The target is an anti-sigma factor antagonist from Actinomycetes.

Target sequence: MILSHSAANSPTQGGDAATTPPQPAPPVSHAFVPPRRAPDHDISRDQQRIDPTLRLAVERPVPGVSVVHMHGEIDLSSVPRLTELIRQRLTAAVLNALVLDLTEVSFVSSHGIELLLHTQHRAEQRGIELSVIAESTCVCRMLELTGLVGRFTCYSSVTEAVAAARA

Starting minibinder: MDDLFGLLPEEDRRFFRPYIRRDRRQIRRYKRLIRAEEGDDSAAARRRRARYRRALELVRRDLRFFLGVLERQIIPRLRRRLRRA

Structure prediction before any mutation:
Amino acid sequence: MILSHSAANSPTQGGDAATTPPQPAPPVSHAFVPPRRAPDHDISRDQQRIDPTLRLAVERPVPGVSVVHMHGEIDLSSVPRLTELIRQRLTAAVLNALVLDLTEVSFVSSHGIELLLHTQHRAEQRGIELSVIAESTCVCRMLELTGLVGRFTCYSSVTEAVAAARA
Amino acid sequence: MDDLFGLLPEEDRRFFRPYIRRDRRQIRRYKRLIRAEEGDDSAAARRRRARYRRALELVRRDLRFFLGVLERQIIPRLRRRLRRA
Repeated sequence: MILSHSAANSPTQGGDAATTPPQPAPPVSHAFVPPRRAPDHDISRDQQRIDPTLRLAVERPVPGVSVVHMHGEIDLSSVPRLTELIRQRLTAAVLNALVLDLTEVSFVSSHGIELLLHTQHRAEQRGIELSVIAESTCVCRMLELTGLVGRFTCYSSVTEAVAAARA
Repeated sequence: MDDLFGLLPEEDRRFFRPYIRRDRRQIRRYKRLIRAEEGDDSAAARRRRARYRRALELVRRDLRFFLGVLERQIIPRLRRRLRRA
């Protein structure tokens, strides 16, 4: 977590004109880089042993639709980064649909399942349609075995989910 | 343990085994890290042990989750096995 993250909300001191659309979301098919935490000295020694196990990329194929591509493992070490990315997507201006592409996910912990459920709830509260691409993955199998698959709108491909979001 | 696992389809056993093995390995690891600093009262050691205990609790929750899923799958199969006698 970035310690000065409260400054990211930049209070626009009573200005309602700040509801102007935020800048376009960054083009992100190549922007998968976790922030380096160089200033966090109390955990720097532990960070030397931690490799990223989950790669994330954000794409905006059409206005109002964001796609989060995930590759690797959703576990205790990667859930915090994924949670923050999703939070940023759900709070961005003008989002109608969020697509979670889990086709390259090879492991999902219970914390990852909790995150998916929370994401569904947050999306519903904001009027954002959540779609999940998990067919034939360990995520789909885990959702089936836990009786949770019916909680999600699933498509077999990102293309299908984006098409559905445009309709 | 192995007998109860035998009531599950092989596909389910193969699916859950790496999840359980991973959590058990992490529990052993965090316990070892905490024990290695038992006599160190420095502020840094106390902070590290607190982080390890929090991680240990989260891994234990994860393991309980998977074992709970397995129990829900095993119980009906055990009941059917007992009724066939």

All structures and outcomes below are predictions from a structural model, plausible but never measured.

## Candidate 1: D62S

Problem: What does D62S do in the binder's third helix?

Solution: The modelled interaction gets much weaker. Asp62 hydrogen-bonds to the backbone and side chain of target Ser110, whereas serine loses the backbone bond and the binder shifts. The reach and charge of a carboxylate probably suit this site better than a hydroxyl. The starting design remains the current lead.

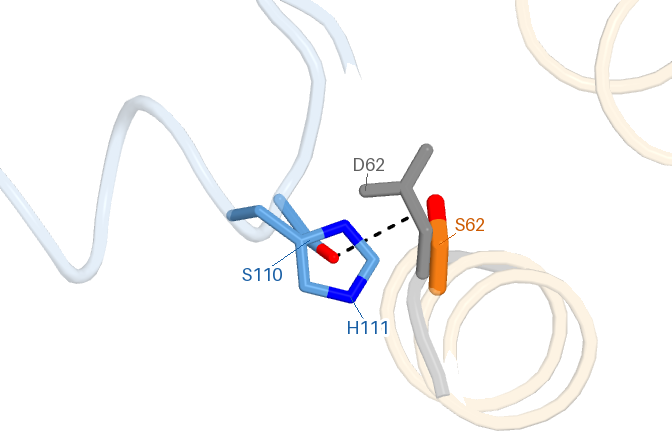
D62S beside target Ser110 and His111, with the old side chain in gray, the new one in orange and target residues in blue. Dashes in these pictures mark polar contacts in a single prediction; the text counts only contacts that most of the models share.

## Candidate 2: Y19Q and D62S

Problem: What happens when Y19Q, in the second helix, accompanies D62S?

Solution: The pair greatly weakens the modelled interaction. In the current lead, Tyr19 lies against target Phe107, Val108 and Met142, while Asp62 holds target Ser110. The variant cannot be placed reliably, so its new contacts are unknown.

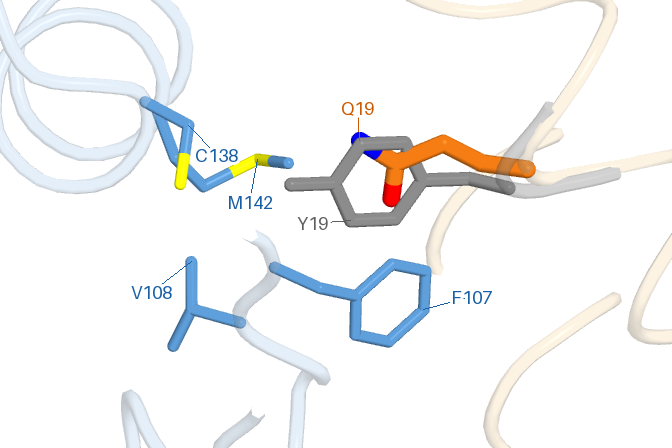
Y19Q overlaid on the earlier pose, near target Phe107, Val108, Cys138 and Met142.

## Candidate 3: Y19Q

Problem: How does Y19Q fare alone?

Solution: The modelled interaction gets weaker. Glutamine still meets target Phe107 but gives up tyrosine's contacts with Val108 and Met142, including a hydrogen bond to the Val108 backbone. The binder shifts, trading other contacts as it moves. Tyrosine seems to fit because it combines a ring for the hydrophobic patch with a hydroxyl for the backbone.

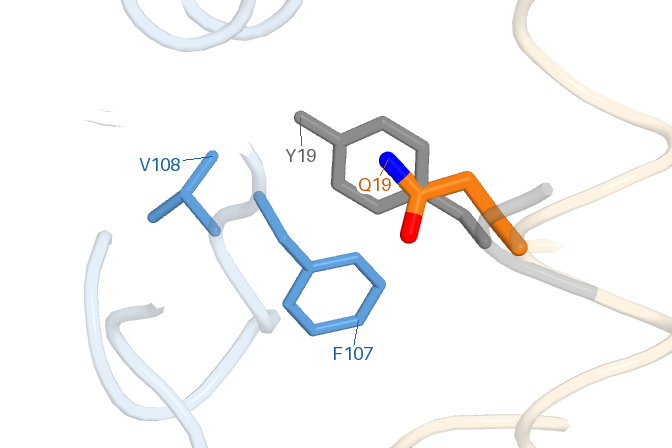
Y19Q with target Phe107 and Val108.

## Candidate 4: R80A

Problem: Does R80A, near the end of the third helix, make a difference?

Solution: The modelled interaction is essentially unchanged. Although the pose moves, neither arginine nor alanine makes lasting contact with the target, which probably explains why the charge is dispensable. The edit is not kept.

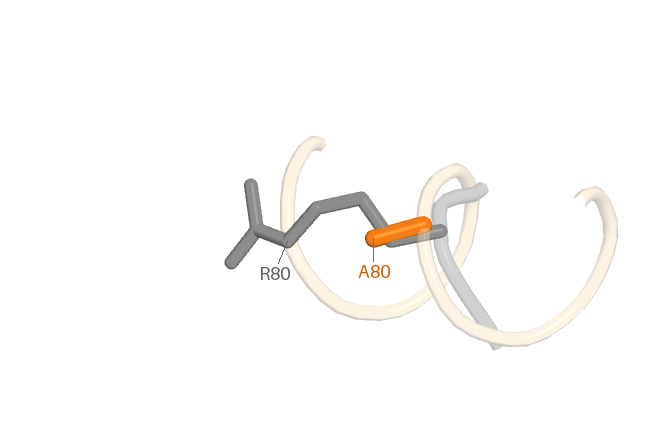
R80A, with no target residue near enough to draw.

## Candidate 5: R51E and Y52L

Problem: What comes of the neighbouring third-helix edits R51E and Y52L?

Solution: They leave the modelled interaction about where it was. Arg51 only grazes target Asp42 in this pose, and glutamate finds no steady partner. Binder position 52 stays out of the interface as either tyrosine or leucine. Neither edit is carried forward.

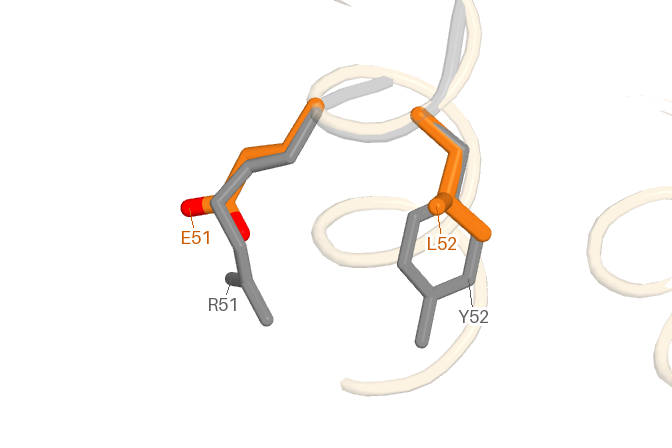
R51E and Y52L, with no target residue within drawing range.

## Candidate 6: D62T

Problem: How does D62T, which puts a branched side chain in the third helix, compare with the current lead?

Solution: Its modelled interaction is far weaker. No dependable pose emerges to show what replaces aspartate's hydrogen bonds to target Ser110. Threonine, like serine, is short and neutral, supporting the idea that this site prefers a carboxylate.

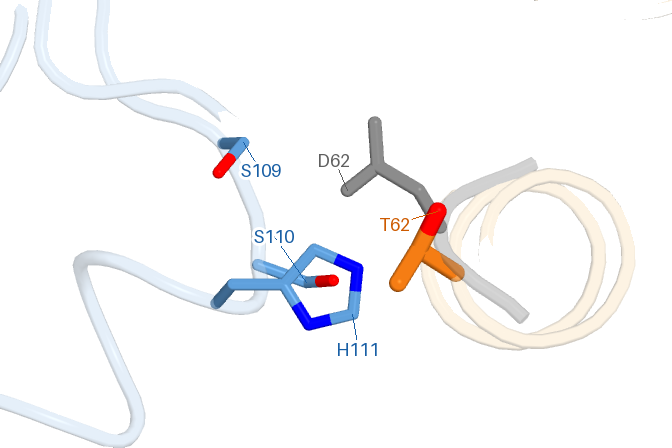
D62T overlaid on the earlier pose, beside target Ser109, Ser110 and His111.

## Candidate 7: A36E and F65W

Problem: What follows from A36E in the second helix and F65W in the third?

Solution: The modelled interaction holds about level. Tryptophan retains phenylalanine's contacts with target Ser110 and Thr146 and adds Ile113 and Met142, while binder position 36 has no steady partner before or after. The contacts don't explain why the extra packing brings no gain, and the current lead stays.

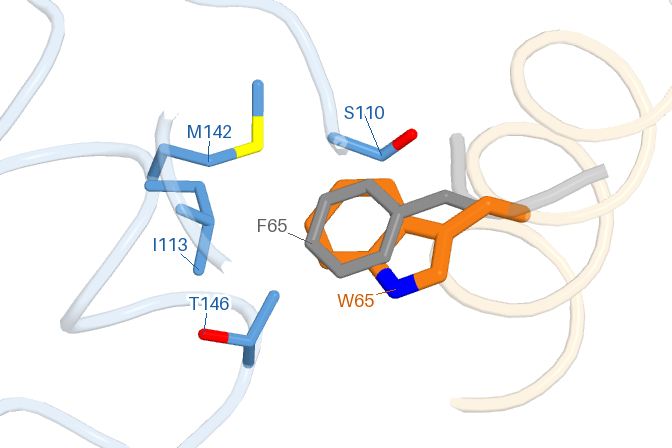
F65W among target Ser110, Ile113, Met142 and Thr146.

## Candidate 8: R61G and F66L

Problem: What is the effect of shrinking two third-helix side chains with R61G and F66L?

Solution: The modelled interaction gets stronger, making this the current lead. Glycine drops Arg61's faint contact with target His111. Where Phe66 rests on target Ser109 and Met142, leucine only brushes Met142.

The binder resettles, bringing its Asp62 against target Ser109 and its Gln73 against target Leu145. Less bulk may let the helix sit more comfortably, though neither edit can be credited separately.

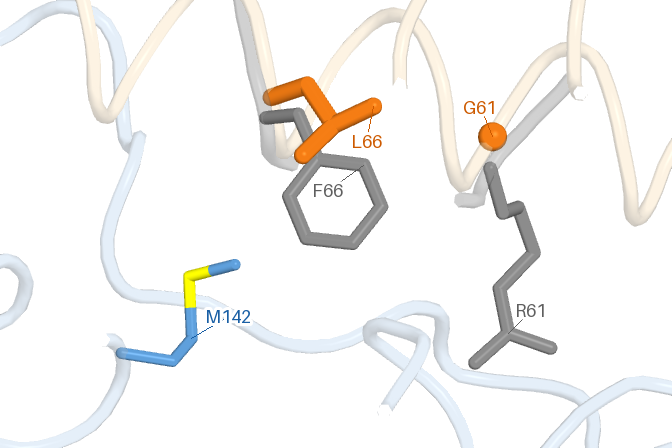
F66L and R61G, shown with target Met142.

## Candidate 9: D12N and F15M

Problem: How do D12N and F15M play out in the second helix?

Solution: The modelled interaction weakens sharply. Neutral asparagine loses Asp12's salt bridge to target Arg141 and merely skims Leu145. Methionine keeps Phe15's contacts with target Arg141, Met142 and Leu145 but misses Cys138, and binder Leu58 leaves target Leu76. The lost charge, the lost ring or both could be responsible.

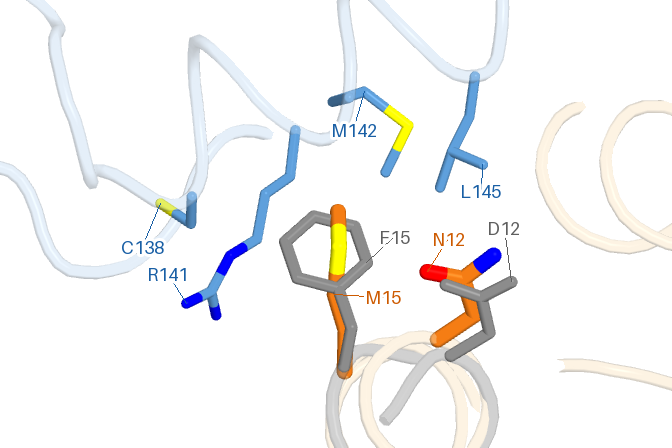
F15M and D12N near target Cys138, Arg141, Met142 and Leu145.

## Candidate 10: F65W

Problem: What does F65W do in a helix that now carries Gly61 and Leu66?

Solution: It strengthens the modelled interaction and joins the current lead. Besides keeping target Ser110 and Thr146, the larger ring reaches Phe32, Pro34 and Met142. It also hydrogen-bonds to the Phe32 backbone, something phenylalanine's side chain cannot do. As the pose adjusts, binder Arg72 meets Phe32 too, while binder Asp62 parts from target Ser109.

This edit brought no gain alongside A36E in candidate 7, so its value appears to depend on the surrounding sequence.

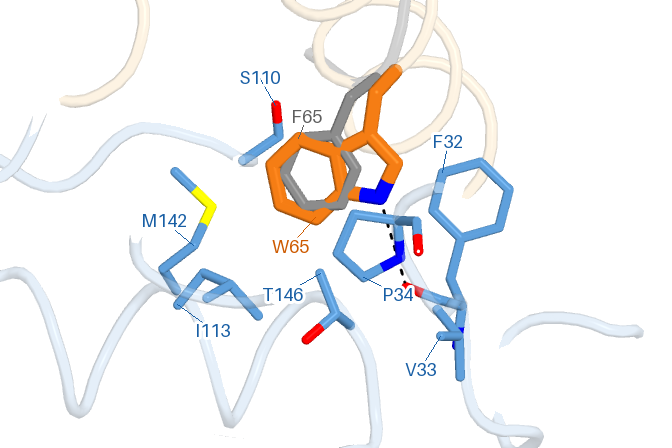
F65W with target residues including Phe32, Pro34, Ser110, Met142 and Thr146.

## Candidate 11: R51E and D62S

Problem: How does the current lead respond to R51E and D62S in its third helix?

Solution: The result is a weaker modelled interaction. Arg51 now lies against target Asp42 and forms a salt bridge with Asp46, whereas glutamate only grazes target Phe32 and Pro35. Ser62 again lacks the bond to the target's Ser110 backbone. Binder Arg54, Ala55 and Leu58 also lose target Asp40, Ile43 and Arg37, respectively. Either edit could contribute.

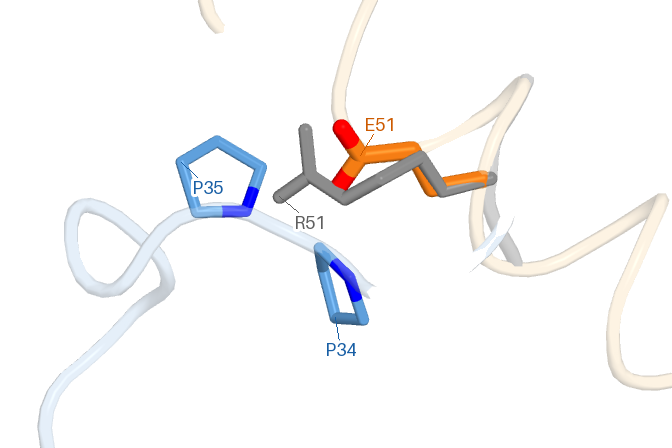
R51E near target Pro34 and Pro35.

## Candidate 12: W65N and R79Q

Problem: What if W65N and R79Q place two amides in the third helix?

Solution: The modelled interaction becomes much weaker. Asparagine touches and hydrogen-bonds to target Ser110 but abandons tryptophan's hold on Phe32, Pro34, Met142 and Thr146. Binder Tyr19, Leu58 and Arg72 lose some packing as well. Position 79 has no lasting contact either way, so the missing ring is the likelier cause, though it isn't tested alone.

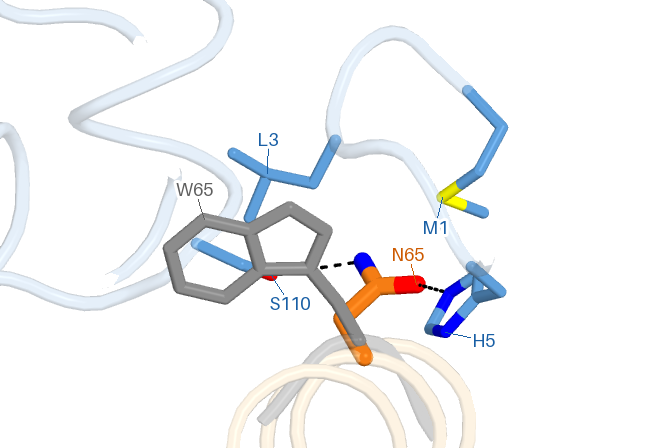
W65N with target Met1, Leu3, His5 and Ser110.

## Candidate 13: L66R and R79E

Problem: Where do the third-helix charge changes L66R and R79E take the design?

Solution: They make the modelled interaction far weaker. Leu66 lightly touches target Met142, while arginine hydrogen-bonds to the target's Val108 backbone instead, and binder Tyr19 loses Met142. Position 79 stays off the interface. A long, charged side chain may disturb this hydrophobic patch, although R79E could share the blame.

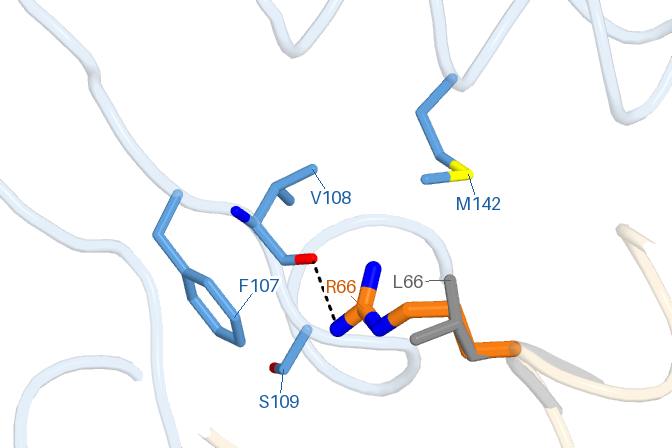
L66R beside target Phe107, Val108, Ser109 and Met142.

## Candidate 14: L58H and R72Y

Problem: What changes when L58H and R72Y add rings to the third helix?

Solution: The modelled interaction stays about the same. Histidine keeps leucine's packing with target Arg37 and Leu76, loses Pro39, and swaps packing against His111 for a hydrogen bond. Tyrosine keeps target His30 but gives up Arg72's contact with Phe32 and its bonds to the Val28 and His30 backbones. These positions may be tolerant, or the effects may cancel. Neither edit is kept.

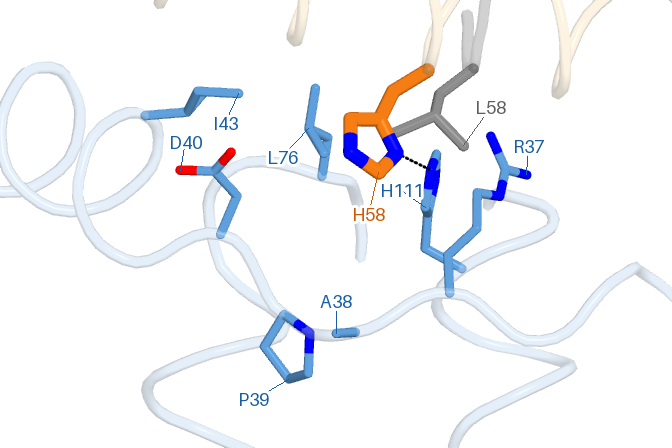
L58H with target residues including Arg37, Pro39, Leu76 and His111.

## Candidate 15: E57D and R83K

Problem: Do the charge-preserving edits E57D and R83K matter in the third helix?

Solution: There is no appreciable change in the modelled interaction. Either acid at binder position 57 only skims target Arg37, and neither base at 83 engages the target. The current lead stands.

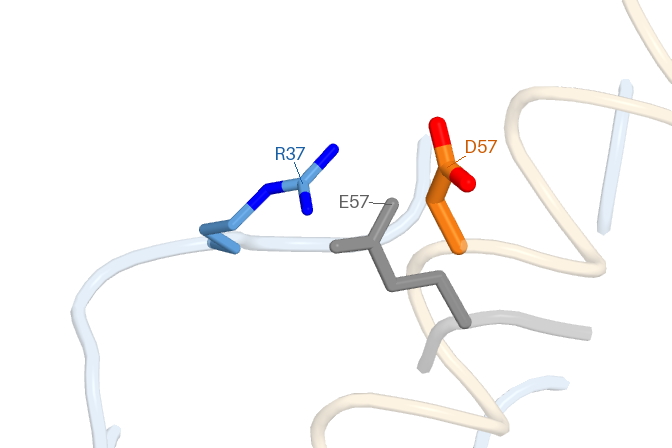
E57D beside target Arg37.

## Candidate 16: R51E

Problem: What does R51E do by itself to the current lead?

Solution: It weakens the modelled interaction. Arg51's contact with target Asp42 and salt bridge to Asp46 disappear, and glutamate finds no replacement. In the shifted pose, binder Arg54 loses its bridge to target Asp40, and binder Ala55 and Tyr19 lose packing with target Ile43 and Val108.

This acidic stretch of the target probably disfavors another negative charge. The reversal may have been tolerated in candidate 5 because Arg51 was hardly engaged there.

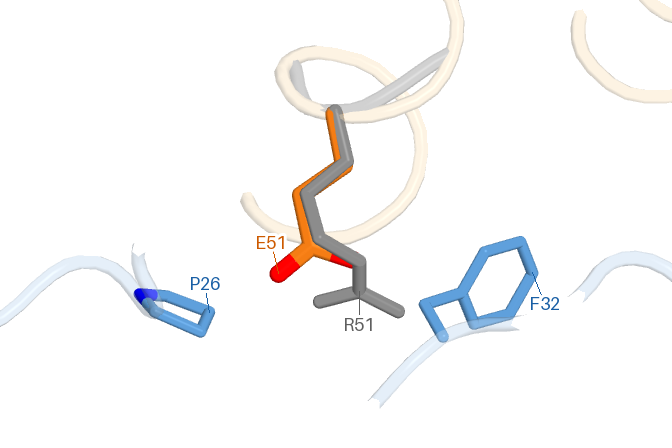
R51E with target Pro26 and Phe32.

## Candidate 17: F15T and E57A

Problem: What results from F15T in the second helix with E57A in the third?

Solution: The modelled interaction is greatly weakened. Threonine retains target Arg141 but loses Phe15's contacts with Cys138, Met142 and Leu145, while alanine removes only a glancing contact with target Arg37. Binder Glu11 gains a salt bridge to Arg141 but approaches the like-charged target Glu144, and binder Trp65 and Arg72 lose some packing. Reduced hydrophobic cover at position 15 is the likelier explanation, though the edits aren't separated.

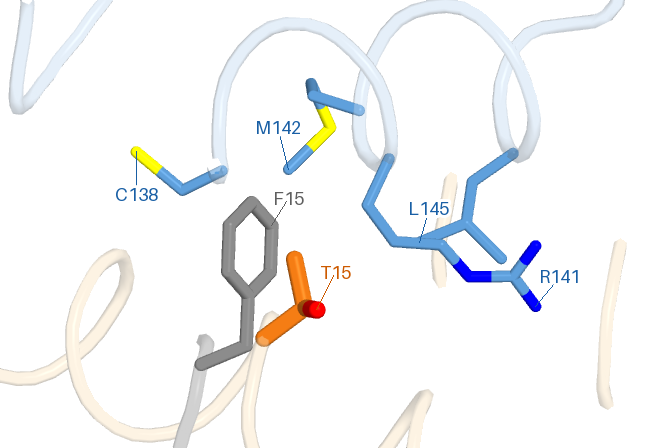
F15T near target Cys138, Arg141, Met142 and Leu145.

## What this target wants

The best design overall is candidate 10, carrying R61G, F65W and F66L. Its modelled interaction is much stronger than the starting design's, and its interface is predicted with confidence.

Final sequence: MDDLFGLLPEEDRRFFRPYIRRDRRQIRRYKRLIRAEEGDDSAAARRRRARYRRALELVRGDLRWLLGVLERQIIPRLRRRLRRA

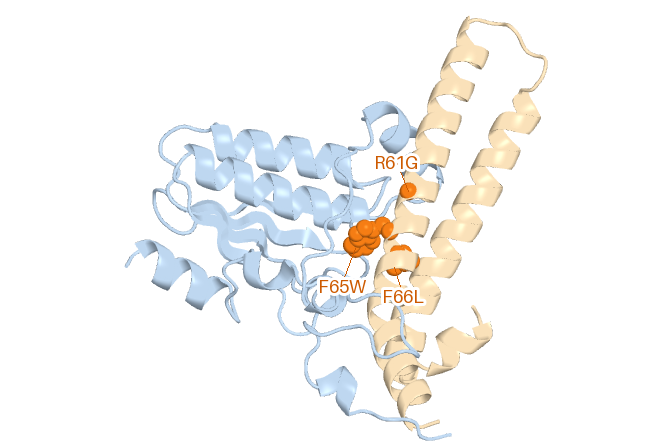
The final complex, with the target in pale blue, the binder in pale orange and the side chains changed by R61G, F65W and F66L as orange spheres.

On the binder's second helix, the predictions favor aromatic side chains: Phe15 over target Cys138, Met142 and Leu145, and Tyr19 against target Phe107 and the Val108 backbone. Salt bridges flank them, from binder Asp12 to target Arg141 and from binder Arg22 to target Glu73 and Asp75. Positions 12 and 15 were only edited in pairs, and Arg22 not at all, so their individual weight is less certain.

On the third helix, they favor aspartate at 62 to hydrogen-bond with target Ser110, arginine at 51 facing target Asp42 and Asp46, and tryptophan at 65 spanning target Phe32 and Met142. The tryptophan's benefit appears in the company of the smaller Gly61 and Leu66.

The predictions argue against short hydroxyl side chains at 62, smaller polar residues in place of the rings at 15, 19 and 65, an acid at 51 once it faces the target's aspartates, and probably arginine at 66. Edits at binder positions away from the interface, such as 80 and 83, are expected to change little.